The target, an HTH-family regulatory protein, possibly just one domain of it: MQVYKPKEFAKLINVSVATLQRWDREGKLVANRNPADRRFYTQEHYNKVMGIEEDVISTQDRDKTD
The starting binder, an antibody Fv with its heavy (H:) and light (L:) variable domains: VH: QVQLVQSGAEVKKPGSSVKVSCKASGGNFKKLAISWVRQAPGQGLEWMGWINPYLDLTNYAQKFQGRVIITADESSNTAYMELNSLKSEDTAVYYCAKDKGPRDSSGYYNYATGLGIWGQGTMVTVSS VL: DIVLTQTPLSLPVSLGDQASISCRSSQSLLDSNGNNLLHWYLQKPGQSPKLLIYKASNRASGVPDRFSGSGSGTDFTLKISRVEAEDLGVYFCSQTYIPTVQTFGAGTKLELK

A model of the two together, with the target as the first chain:
């Protein structure tokens, strides 16, 4: 699973780190936190930013095509 | 599969504005990020901007900053691109397009795979 | 801004020829996952662009195996092993290294001699 630090993710999606922090605070894009309470971002966050339709597929449904 | 259907051709005078629509069908519009790309006659493709309706996030190419407004209307599953202060150089076909790659082994779509779904294009002619 | 430079801008061919189109990027398109975020499109006359190759070398669904992509970092190539009439049109490369700010090459027109 791909994870990103805030600077890496901000660069990936062309926003500021401050924008990421604001979205987290506002609940629009809530960051994950590691045991040291530092933000990190995942594929799921990337999907939300890109507005790509995410099929919520159970393990049983993962073998299905569109 | 998501399909993108655009509004019809328009003829405009210099100094006016145009608003092109892009209606999505066959998918959930709230998850639909849309890019706008134009092509002047005999020329290449030019990315204008992009919207993510969920985050209310827009990005515009620097060339169009201040003249382009990209919006979305969730109730009608439609994205809009408005270009103001039209000049003859804005004569082009305007496309909407979406990134949607193939599914991976976990059932999620691949991302950053380029624009896999395109509207049919809208010809905008700006002439005096 | 990431600039993509395509060569040649025009490529006259006979049907059955092999064709080769280059795309050079002003910066590396190789991400931290090892993906080259460079894509190829074909626009046939009177049609919308169609995605052919994504992430440098992967054929999109329904694209014949006579199309192949290669390259890494800053230098990329699209090859057509045997040109058919349906392959004529303009080929564009694009990058999604910054996916919310995409750019395109100027295009290569594949046309009959």
């Amino acid at each position: 699973m791909q994870v990103y630090k805030p600077k890496e993710f901000a660069k990936l999606i062309n926003v500021s780190v401050a924008t990421l922090q604001r979205w987290d605070r506002e609940g629009k894009l809530v960051a994950n936190r590691n045991p040291a309470d530092r933000r990190f971002y995942t594929q799921e966050h990337y999907n939300k930013v890109m507005g790509i339709e995410e099929d919520v597929i159970s393990t049983q449904d993962r073998d299905k095509t569109d | 599969q998501v399909q993108l259907v655009q509004s019809g051709a328009e003829v405009k005078k210099p100094g006016s504005s145009v608003k092109v629509s892009c209606k999505a069908s066959g998918g959930n519009f709230k998850k639909l990020a849309i890019s706008w790309v134009r092509q002047a006659p005999g020329q290449g493709l030019e990315w204008m901007g992009w919207i993510n309706p969920y985050l209310d996030l827009t990005n515009y190419a620097q060339k169009f900053q201040g003249r382009v407004i990209i919006t979305a209307d969730e109730s009608s599953n439609t994205a809009y691109m408005e270009l103001n202060s039209l000049k003859s150089e804005d004569t082009a076909v305007y496309y909407c397009a979406k990134d949607k790659g193939p599914r991976d082994s976990s059932g999620y779509y691949n991302y950053a795979t380029g624009l896999g779904i395109w509207g049919q294009g809208t010809m905008v002619t700006v002439s005096s | 801004d990431i600039v993509l430079t395509q060569t040649p801008l025009s490529l006259p061919v006979s049907l059955g020829d092999q064709a080769s189109i280059s795309c050079r990027s002003s910066q590396s398109l190789l991400d931290s996952n090892g993906n080259n975020l460079l894509h190829w499109y074909l626009q046939k006359p009177g049609q919308s662009p169609k995605l052919l190759i994504y992430k440098a070398s992967n054929r999109a669904s329904g694209v014949p195996d006579r199309f192949s992509g290669s390259g890494s970092g800053t230098d990329f190539t699209l090859k057509i092993s045997r040109v058919e009439a349906e392959d004529l049109g303009v080929y564009f490369c694009s990058q999604t290294y910054i996916p919310t700010v995409q750019t395109f090459g100027a295009g290569t027109k594949l046309e009959l001699k």

Let's start with the site. The helix-turn-helix is a classic DNA-binding fold, and here the antibody sat across several of its helices and loops. The target offered a greasy strip (Leu12, Ile13, Trp23, Val49, Met50), a polar helix face (Gln43, Tyr46, Asn47), a basic spot at Lys28 and an acidic stretch at Glu53, Glu54 and Asp55. Antibody residues are numbered straight along each chain.

At the start, H:Leu55 in CDR-H2 lay against target Trp23, Lys28 and Val49, while the side chain of H:Asn52 hydrogen-bonded to the backbone of Lys48 and Val49. H:Tyr111 in CDR-H3 covered Gln43, Tyr46 and Ile52. On the light chain, L:Pro99 and L:Thr100 in CDR-L3 met Leu12, Ile13, Tyr46 and Met50.

Everything that follows, poses and outcomes alike, was computed by a structure prediction model that scored each interface; nothing was measured. Each round was built on the incumbent, the best design so far.

Round 1 combined H:D99R/H:Y109L/H:Y111Q/L:T100V. Together they were predicted to stabilize the complex, and all four were carried forward. H:Asp99 had hardly met the target; H:Arg99 hydrogen-bonded to target Tyr46 and reached Met50 and Ile52. H:Gln111 kept Gln43 and Tyr46 but gave up Ile52, and H:Leu109 had no steady contact. L:Val100 lost the threonine's hydrogen bond to the backbone of Ile13, yet still packed on Ile13 and Met50. The binder also shifted, so credit can't be divided. Swapping an acid for a base beside acidic Glu53 and Asp55 probably helped.

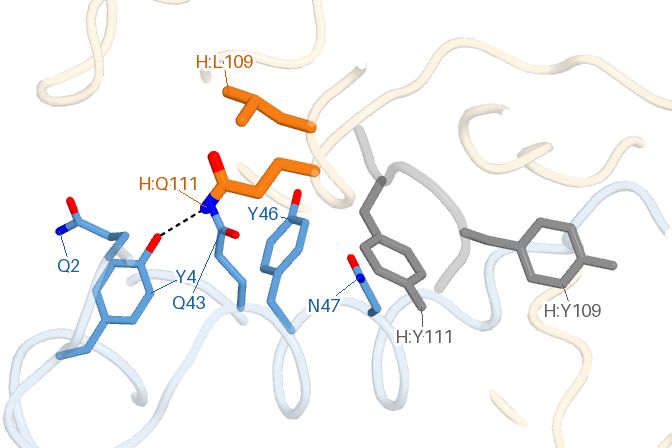
H:Y111Q and H:Y109L near target Gln2, Tyr4, Gln43, Tyr46 and Asn47, with old side chains gray, new ones orange, target residues blue, and the old binder laid onto the new pose. The close-ups each come from a single predicted structure, whose polar contacts are dashed; the text counts only contacts that most of the models share.

Round 2 tried H:K31R/H:N52K/H:L55H/H:R99L. The model expected this set to destabilize the complex strongly, so the incumbent stayed. It gave no trustworthy placement for the variant, leaving only the old contacts to reason from. Those included H:Asn52's bond to the backbone of Val49, H:Leu55's packing on Trp23, Lys28 and Val49, and H:Arg99's bond to Tyr46. Replacing greasy leucine with polar histidine against Trp23 and Val49 may have hurt, though the set doesn't isolate it.

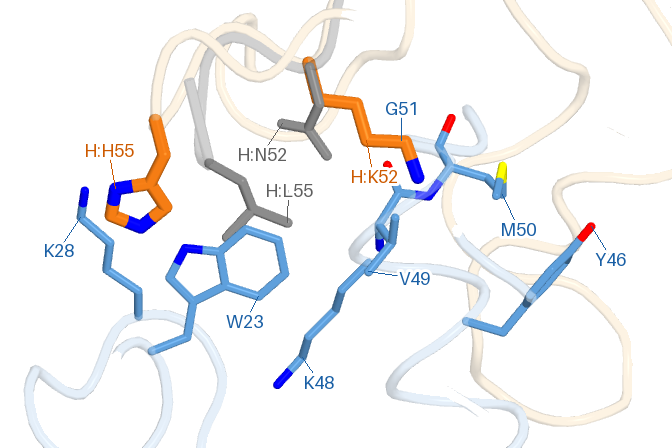
H:L55H and H:N52K near target Trp23, Lys28, Tyr46, Lys48, Val49, Met50 and Gly51, with the variant laid onto the earlier design's pose.

Round 3 put H:K98L/H:R99P/H:R103G/H:N110D into CDR-H3. The prediction was a destabilized complex, and the incumbent held. Before the change, H:Lys98 bonded to the backbone of Gly51 and lay against Glu53, and H:Arg99 held Tyr46. H:Arg103 had no steady contact, and H:Asn110 only grazed Asn47 and Ile52. The new loop couldn't be placed reliably. Losing two positive charges near Glu53 is a plausible cause, but not a proven one.

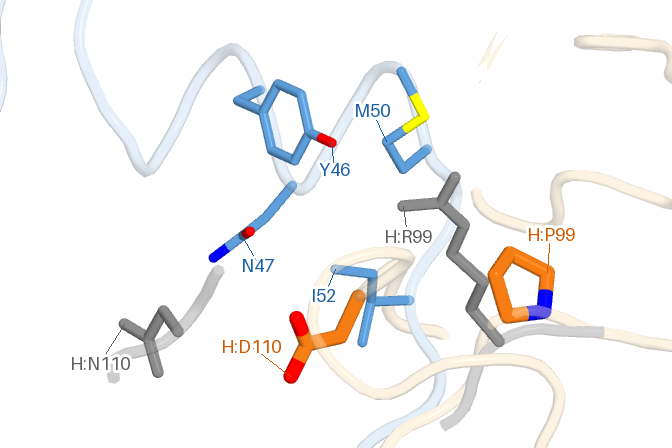
H:R99P and H:N110D near target Tyr46, Asn47, Met50 and Ile52, with the variant laid onto the earlier design's pose.

Round 4 was H:N52S/H:R103Y/H:N110D/H:Q111Y. It was predicted to be strongly destabilizing, and nothing was kept. H:Gln111 had been packing on target Gln43 and Tyr46, and H:Asn52 had been bonded to the Val49 backbone. Tyrosine at H:111 was a return to the starting residue, now in a different loop. With no dependable pose, the contacts can't say which change did the damage.

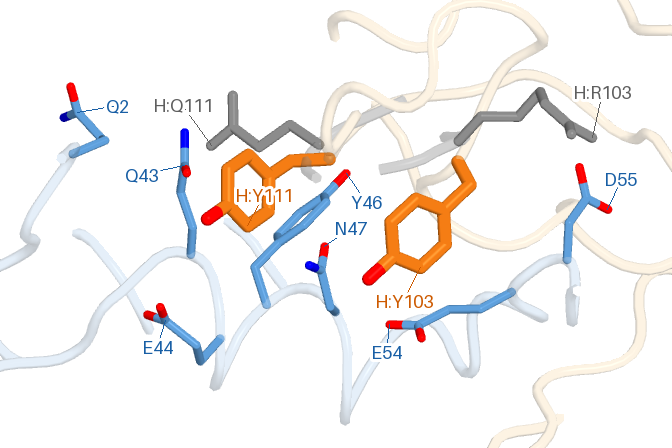
H:Q111Y and H:R103Y near target Gln2, Gln43, Glu44, Tyr46, Asn47, Glu54 and Asp55, with the variant laid onto the earlier design's pose.

Round 5 made a single change, H:N52Y. Alone, it was predicted to destabilize the complex, so asparagine stayed. This is a cleaner lesson: the incumbent's H:Asn52 side chain bonded to the backbone of target Val49. Tyrosine is much larger, and probably didn't fit where the compact amide had been. The model offered no firm pose to check that against.

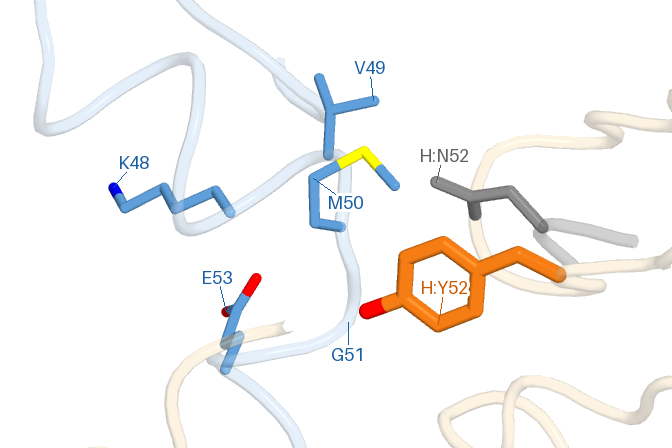
H:N52Y near target Lys48, Val49, Met50, Gly51 and Glu53.

Round 6 paired two conservative changes, H:L55I/H:I117V. Even these were predicted to destabilize the complex, and neither was adopted. H:Leu55 had packed on Trp23, Lys28 and Val49, and H:Ile117, at the far end of CDR-H3, on Glu53. Isoleucine is as greasy as leucine but branches closer to the backbone, so shape may have mattered. Valine is simply smaller. The pair can't be separated, and the variant's pose was uncertain.

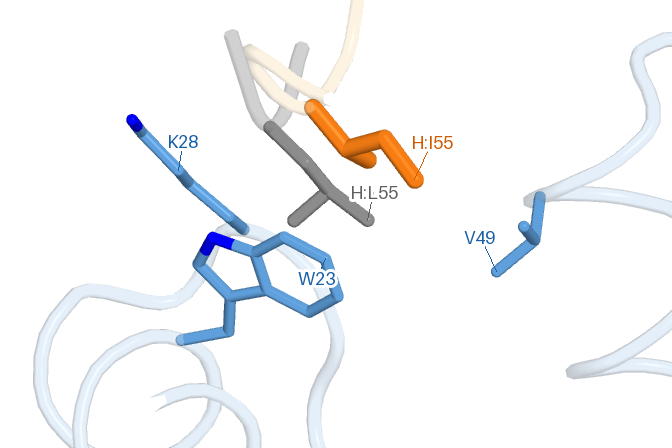
H:L55I near target Trp23, Lys28 and Val49.

Round 7 brought H:Y54F/H:L57I/H:R103Y/H:Q111R. As a set they were expected to destabilize the complex; the incumbent went on unchanged. In it, H:Tyr54 packed on Lys28, H:Leu57 on Val15, and H:Gln111 on Gln43 and Tyr46. Arginine at H:111 would have put a bulky charge where a neutral amide had sat, a possible reason among several. No reliable pose emerged to settle it.

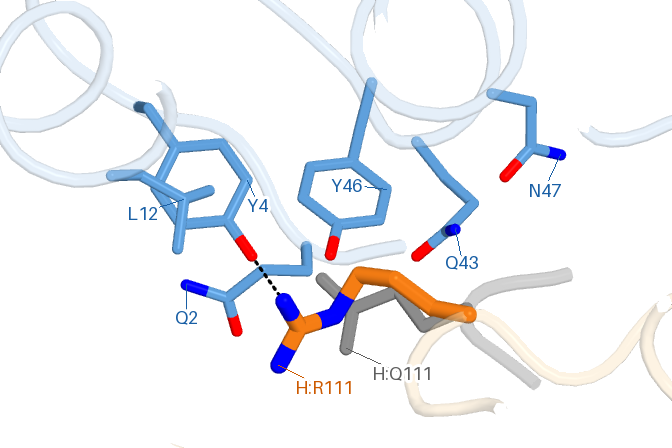
H:Q111R near target Gln2, Tyr4, Leu12, Gln43, Tyr46 and Asn47.

Round 8 spanned both chains with H:N52D/H:G101I/H:N110H/L:P99I. A strongly destabilized complex was predicted, and the set was dropped. H:Gly101 had shared a backbone-to-backbone hydrogen bond with Glu53, and L:Pro99 had packed on Leu12. Isoleucine at H:101 adds bulk where glycine had no side chain at all, which may have disturbed that close approach. The pose was too uncertain to show it.

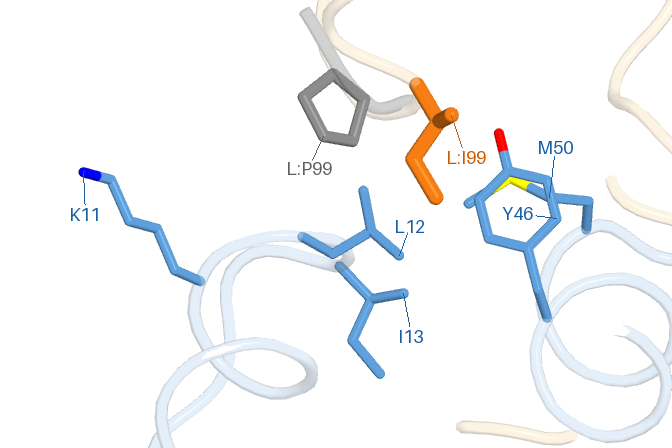
L:P99I near target Lys11, Leu12, Ile13, Tyr46 and Met50, with the variant laid onto the earlier design's pose.

Round 9 tested H:L55W by itself. It was predicted to destabilize the complex, so leucine remained. Tryptophan is greasy too, so polarity isn't the likely problem. More probably, its size didn't suit the space leucine filled against Trp23, Lys28 and Val49, though the model couldn't place the variant with confidence.

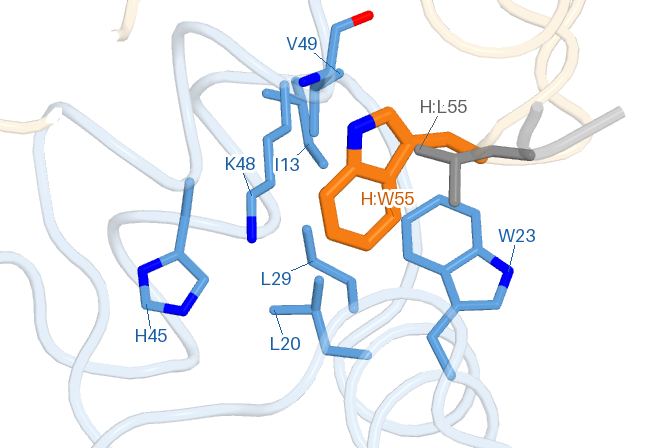
H:L55W near target Ile13, Leu20, Trp23, Leu29, His45, Lys48 and Val49, with the variant laid onto the earlier design's pose.

Round 10 combined H:N52S/H:Y108D/H:N110Y/L:L30V. The complex was again predicted to be destabilized, and the incumbent stood. H:Tyr108 and L:Leu30 had no steady contact with the target, and H:Asn110 had only a light one. That left H:Asn52, with its bond to the Val49 backbone, as the clearest contact at risk. Serine is shorter and may have reached less well, but the group hides its share.

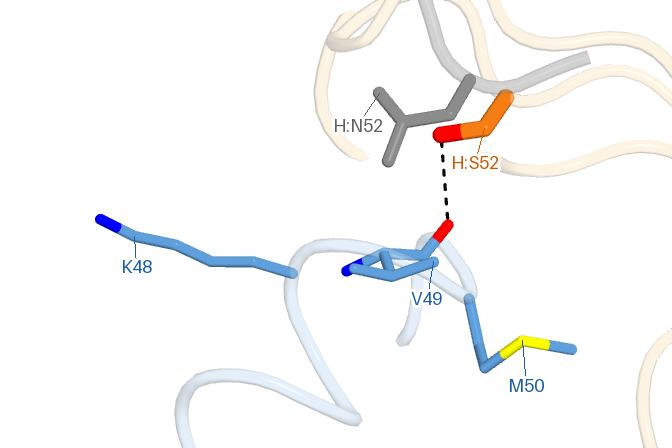
H:N52S near target Lys48, Val49 and Met50.

Round 11 was H:N110D alone. This time the model predicted a stabilized complex, and aspartate joined the incumbent. The same change had appeared in rounds 3 and 4, so those failures needn't be blamed on it. H:Asp110 itself still only brushed the target, at Gln43, Asn47 and Ile52. Next to it, the backbone of H:Leu109 picked up a hydrogen bond to Gln43. The new charge may have helped settle the loop, but these contacts explain the gain only in part.

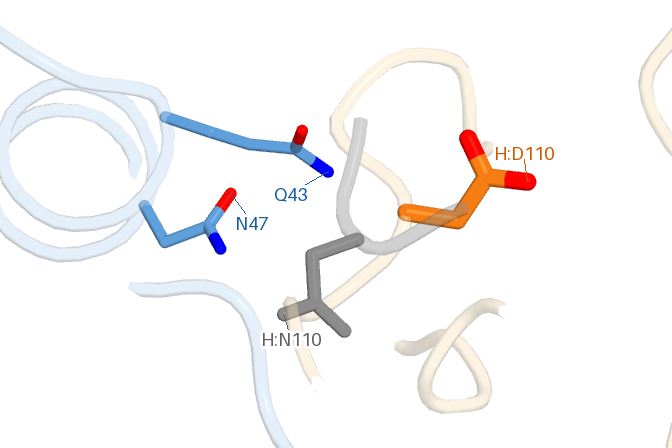
H:N110D near target Gln43 and Asn47.

Round 12 offered H:L55F/H:G101H/H:Y108I/L:N33G. The prediction was destabilizing, and none was kept. Here the pose was clear enough to read. H:Phe55 actually touched more of the target, reaching Lys28, Leu29 and Lys48 as well as Trp23 and Val49. Elsewhere, H:Ile108 lost Met1 and Glu44, L:Gly33 lost its hydrogen bond to Gln2, and H:His101 lost the backbone pairing with Glu53. The binder shifted too. Extra aromatic contact probably didn't repay those losses.

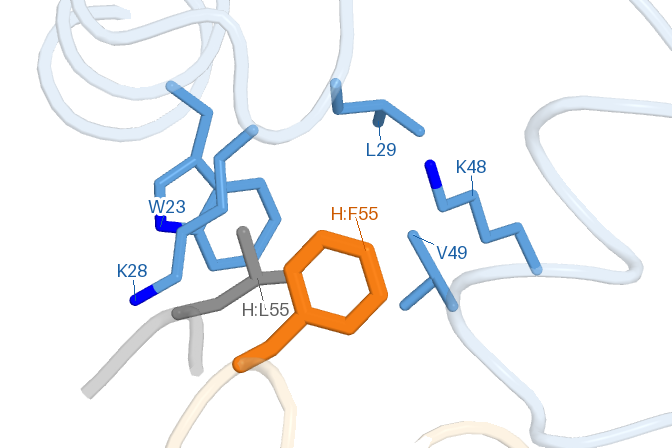
H:L55F near target Trp23, Lys28, Leu29, Lys48 and Val49.

Round 13 isolated H:N52S. It was predicted to destabilize the complex, and asparagine stayed once more. H:Asn52 had bonded to the backbone of both Lys48 and Val49; H:Ser52 kept only Val49. H:Lys98 also lost its salt bridge with Glu53. The shorter side chain likely couldn't hold both backbone partners.

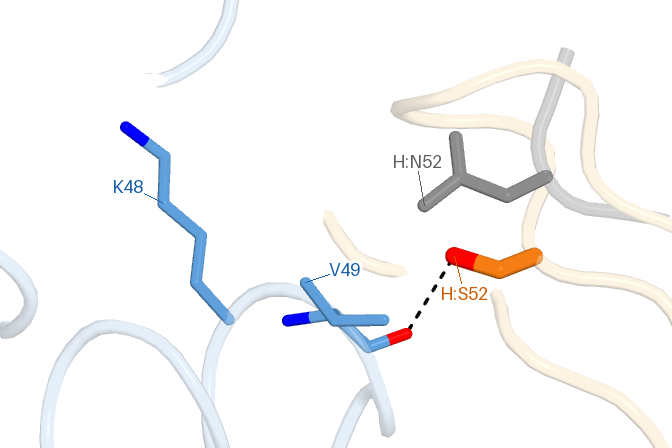
H:N52S near target Lys48 and Val49.

Round 14 paired H:R103D/H:L109Y. The pair was predicted to destabilize the complex, so both were rejected. H:Arg103 had by now formed salt bridges with target Glu44 and Glu54; H:Asp103 merely brushed Asp55. H:Tyr109 kept a backbone bond to Gln43 but lost the packing on Asn47, Ile52 and Glu54. An acid facing acids should repel, a likely contributor, though the tyrosine may share the blame.

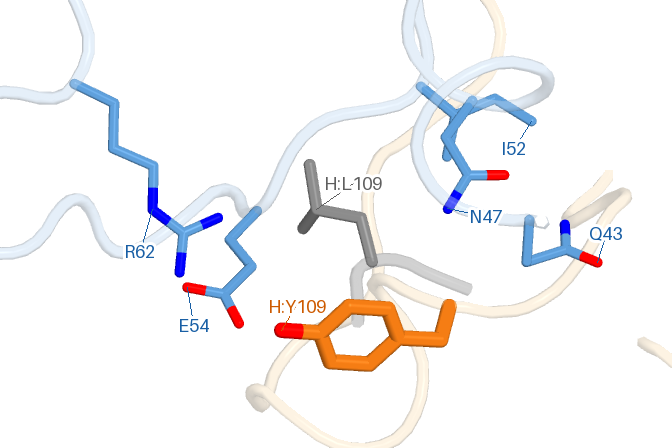
H:L109Y near target Gln43, Asn47, Ile52, Glu54 and Arg62.

Round 15 was H:D104L. It was predicted to leave stability essentially unchanged, and the incumbent was retained. H:Asp104 had hydrogen-bonded to Gln43, while H:Leu104 touched nothing steadily, and the backbone bond from H:Leu109 to Gln43 went as well. Those polar contacts were probably worth little here.

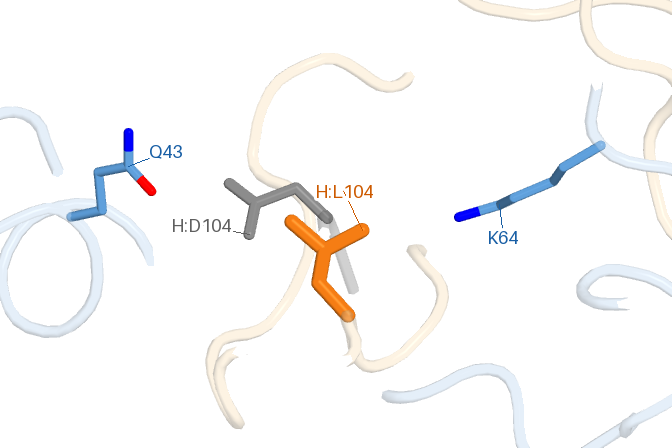
H:D104L near target Gln43 and Lys64.

Round 16 joined H:Y54F/L:Q102L. The pair was predicted to stabilize the complex strongly, and both changes were carried forward. H:Phe54 packed on Lys28 just as the tyrosine had, and L:102 had no steady contact before or after. Around them, H:Arg99 gained packing on Tyr46, L:Pro99 on Met50 and L:Val100 on Ile13, while H:Lys100 lost its salt bridge with Asp55. Both new side chains are less polar, but the contacts don't account for so large a gain, or say which change drove it.

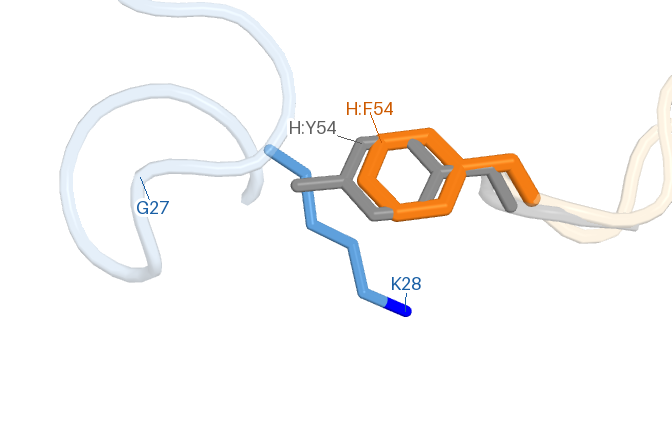
H:Y54F near target Gly27 and Lys28.

Round 17 tried H:L55I/H:K100R/H:D104Y/H:L109N. It was predicted to be strongly destabilizing, and the incumbent survived. H:Leu109 had packed on Asn47, Ile52 and Glu54, and H:Leu55 on Trp23, Lys28 and Val49. Polar asparagine and branched isoleucine may both have weakened that packing, but no firm pose was available.

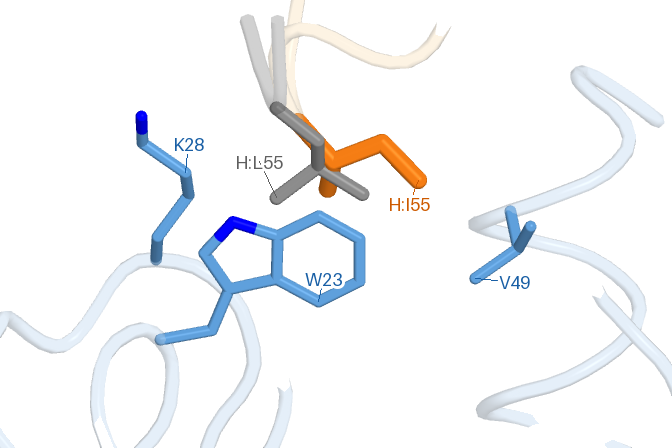
H:L55I near target Trp23, Lys28 and Val49.

Round 18 changed only H:R103G. It was predicted to destabilize the complex, and arginine was kept. H:Arg103 had packed on Glu54 and formed a salt bridge with it; glycine touched nothing steadily. Contacts from H:Val2 and H:Lys98 to Glu53 vanished too. Loss of a positive charge facing an acid is the likely reason.

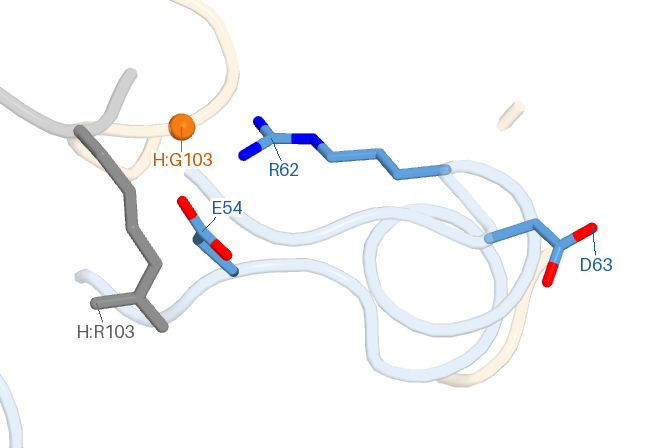
H:R103G near target Glu54, Arg62 and Asp63.

That left the round 16 design as the best overall, predicted to be far more stable in complex than the start. It carried H:Y54F/H:D99R/H:Y109L/H:N110D/H:Y111Q and L:T100V/L:Q102L: VH: QVQLVQSGAEVKKPGSSVKVSCKASGGNFKKLAISWVRQAPGQGLEWMGWINPFLDLTNYAQKFQGRVIITADESSNTAYMELNSLKSEDTAVYYCAKRKGPRDSSGYLDQATGLGIWGQGTMVTVSS VL: DIVLTQTPLSLPVSLGDQASISCRSSQSLLDSNGNNLLHWYLQKPGQSPKLLIYKASNRASGVPDRFSGSGSGTDFTLKISRVEAEDLGVYFCSQTYIPVVLTFGAGTKLELK

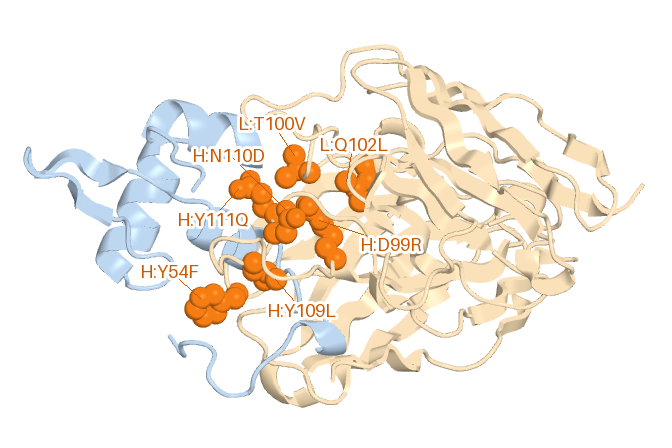
The whole final complex, with the target pale blue, the binder pale orange, and the side chains that differ from the start shown as orange spheres.

So what did this target want, as far as the predictions go? In CDR-H2, they favored asparagine at H:52, bonded to the target's backbone at Val49; tyrosine and serine each fell short alone. At H:55 they favored leucine against Trp23, Lys28 and Val49. Tryptophan failed alone, while isoleucine, phenylalanine and histidine failed only in company. Phenylalanine at H:54 looked promising over Lys28, but it won alongside L:Q102L and had lost in an earlier group.

In CDR-H3, the acidic stretch favored positive charge. Arginine at H:103 has the best support, since glycine alone was worse. Arginine at H:99 and lysine at H:98 fit the same picture, but were tested only in groups. Aspartate at H:110 helped alone, so not every acid in this loop is bad. Leucine at H:109 and glutamine at H:111 suited the patch around Gln43, Asn47 and Ile52, with credit still shared, and H:104 seemed tolerant of leucine.

On the light chain, the final design kept L:Pro99 and L:Val100 against Leu12, Ile13, Tyr46 and Met50, and L:Asn33 bonded to Gln2, though no round isolated any of them. The predictions advise against bulk at H:52, oversized tryptophan at H:55, and stripping the charge from H:103.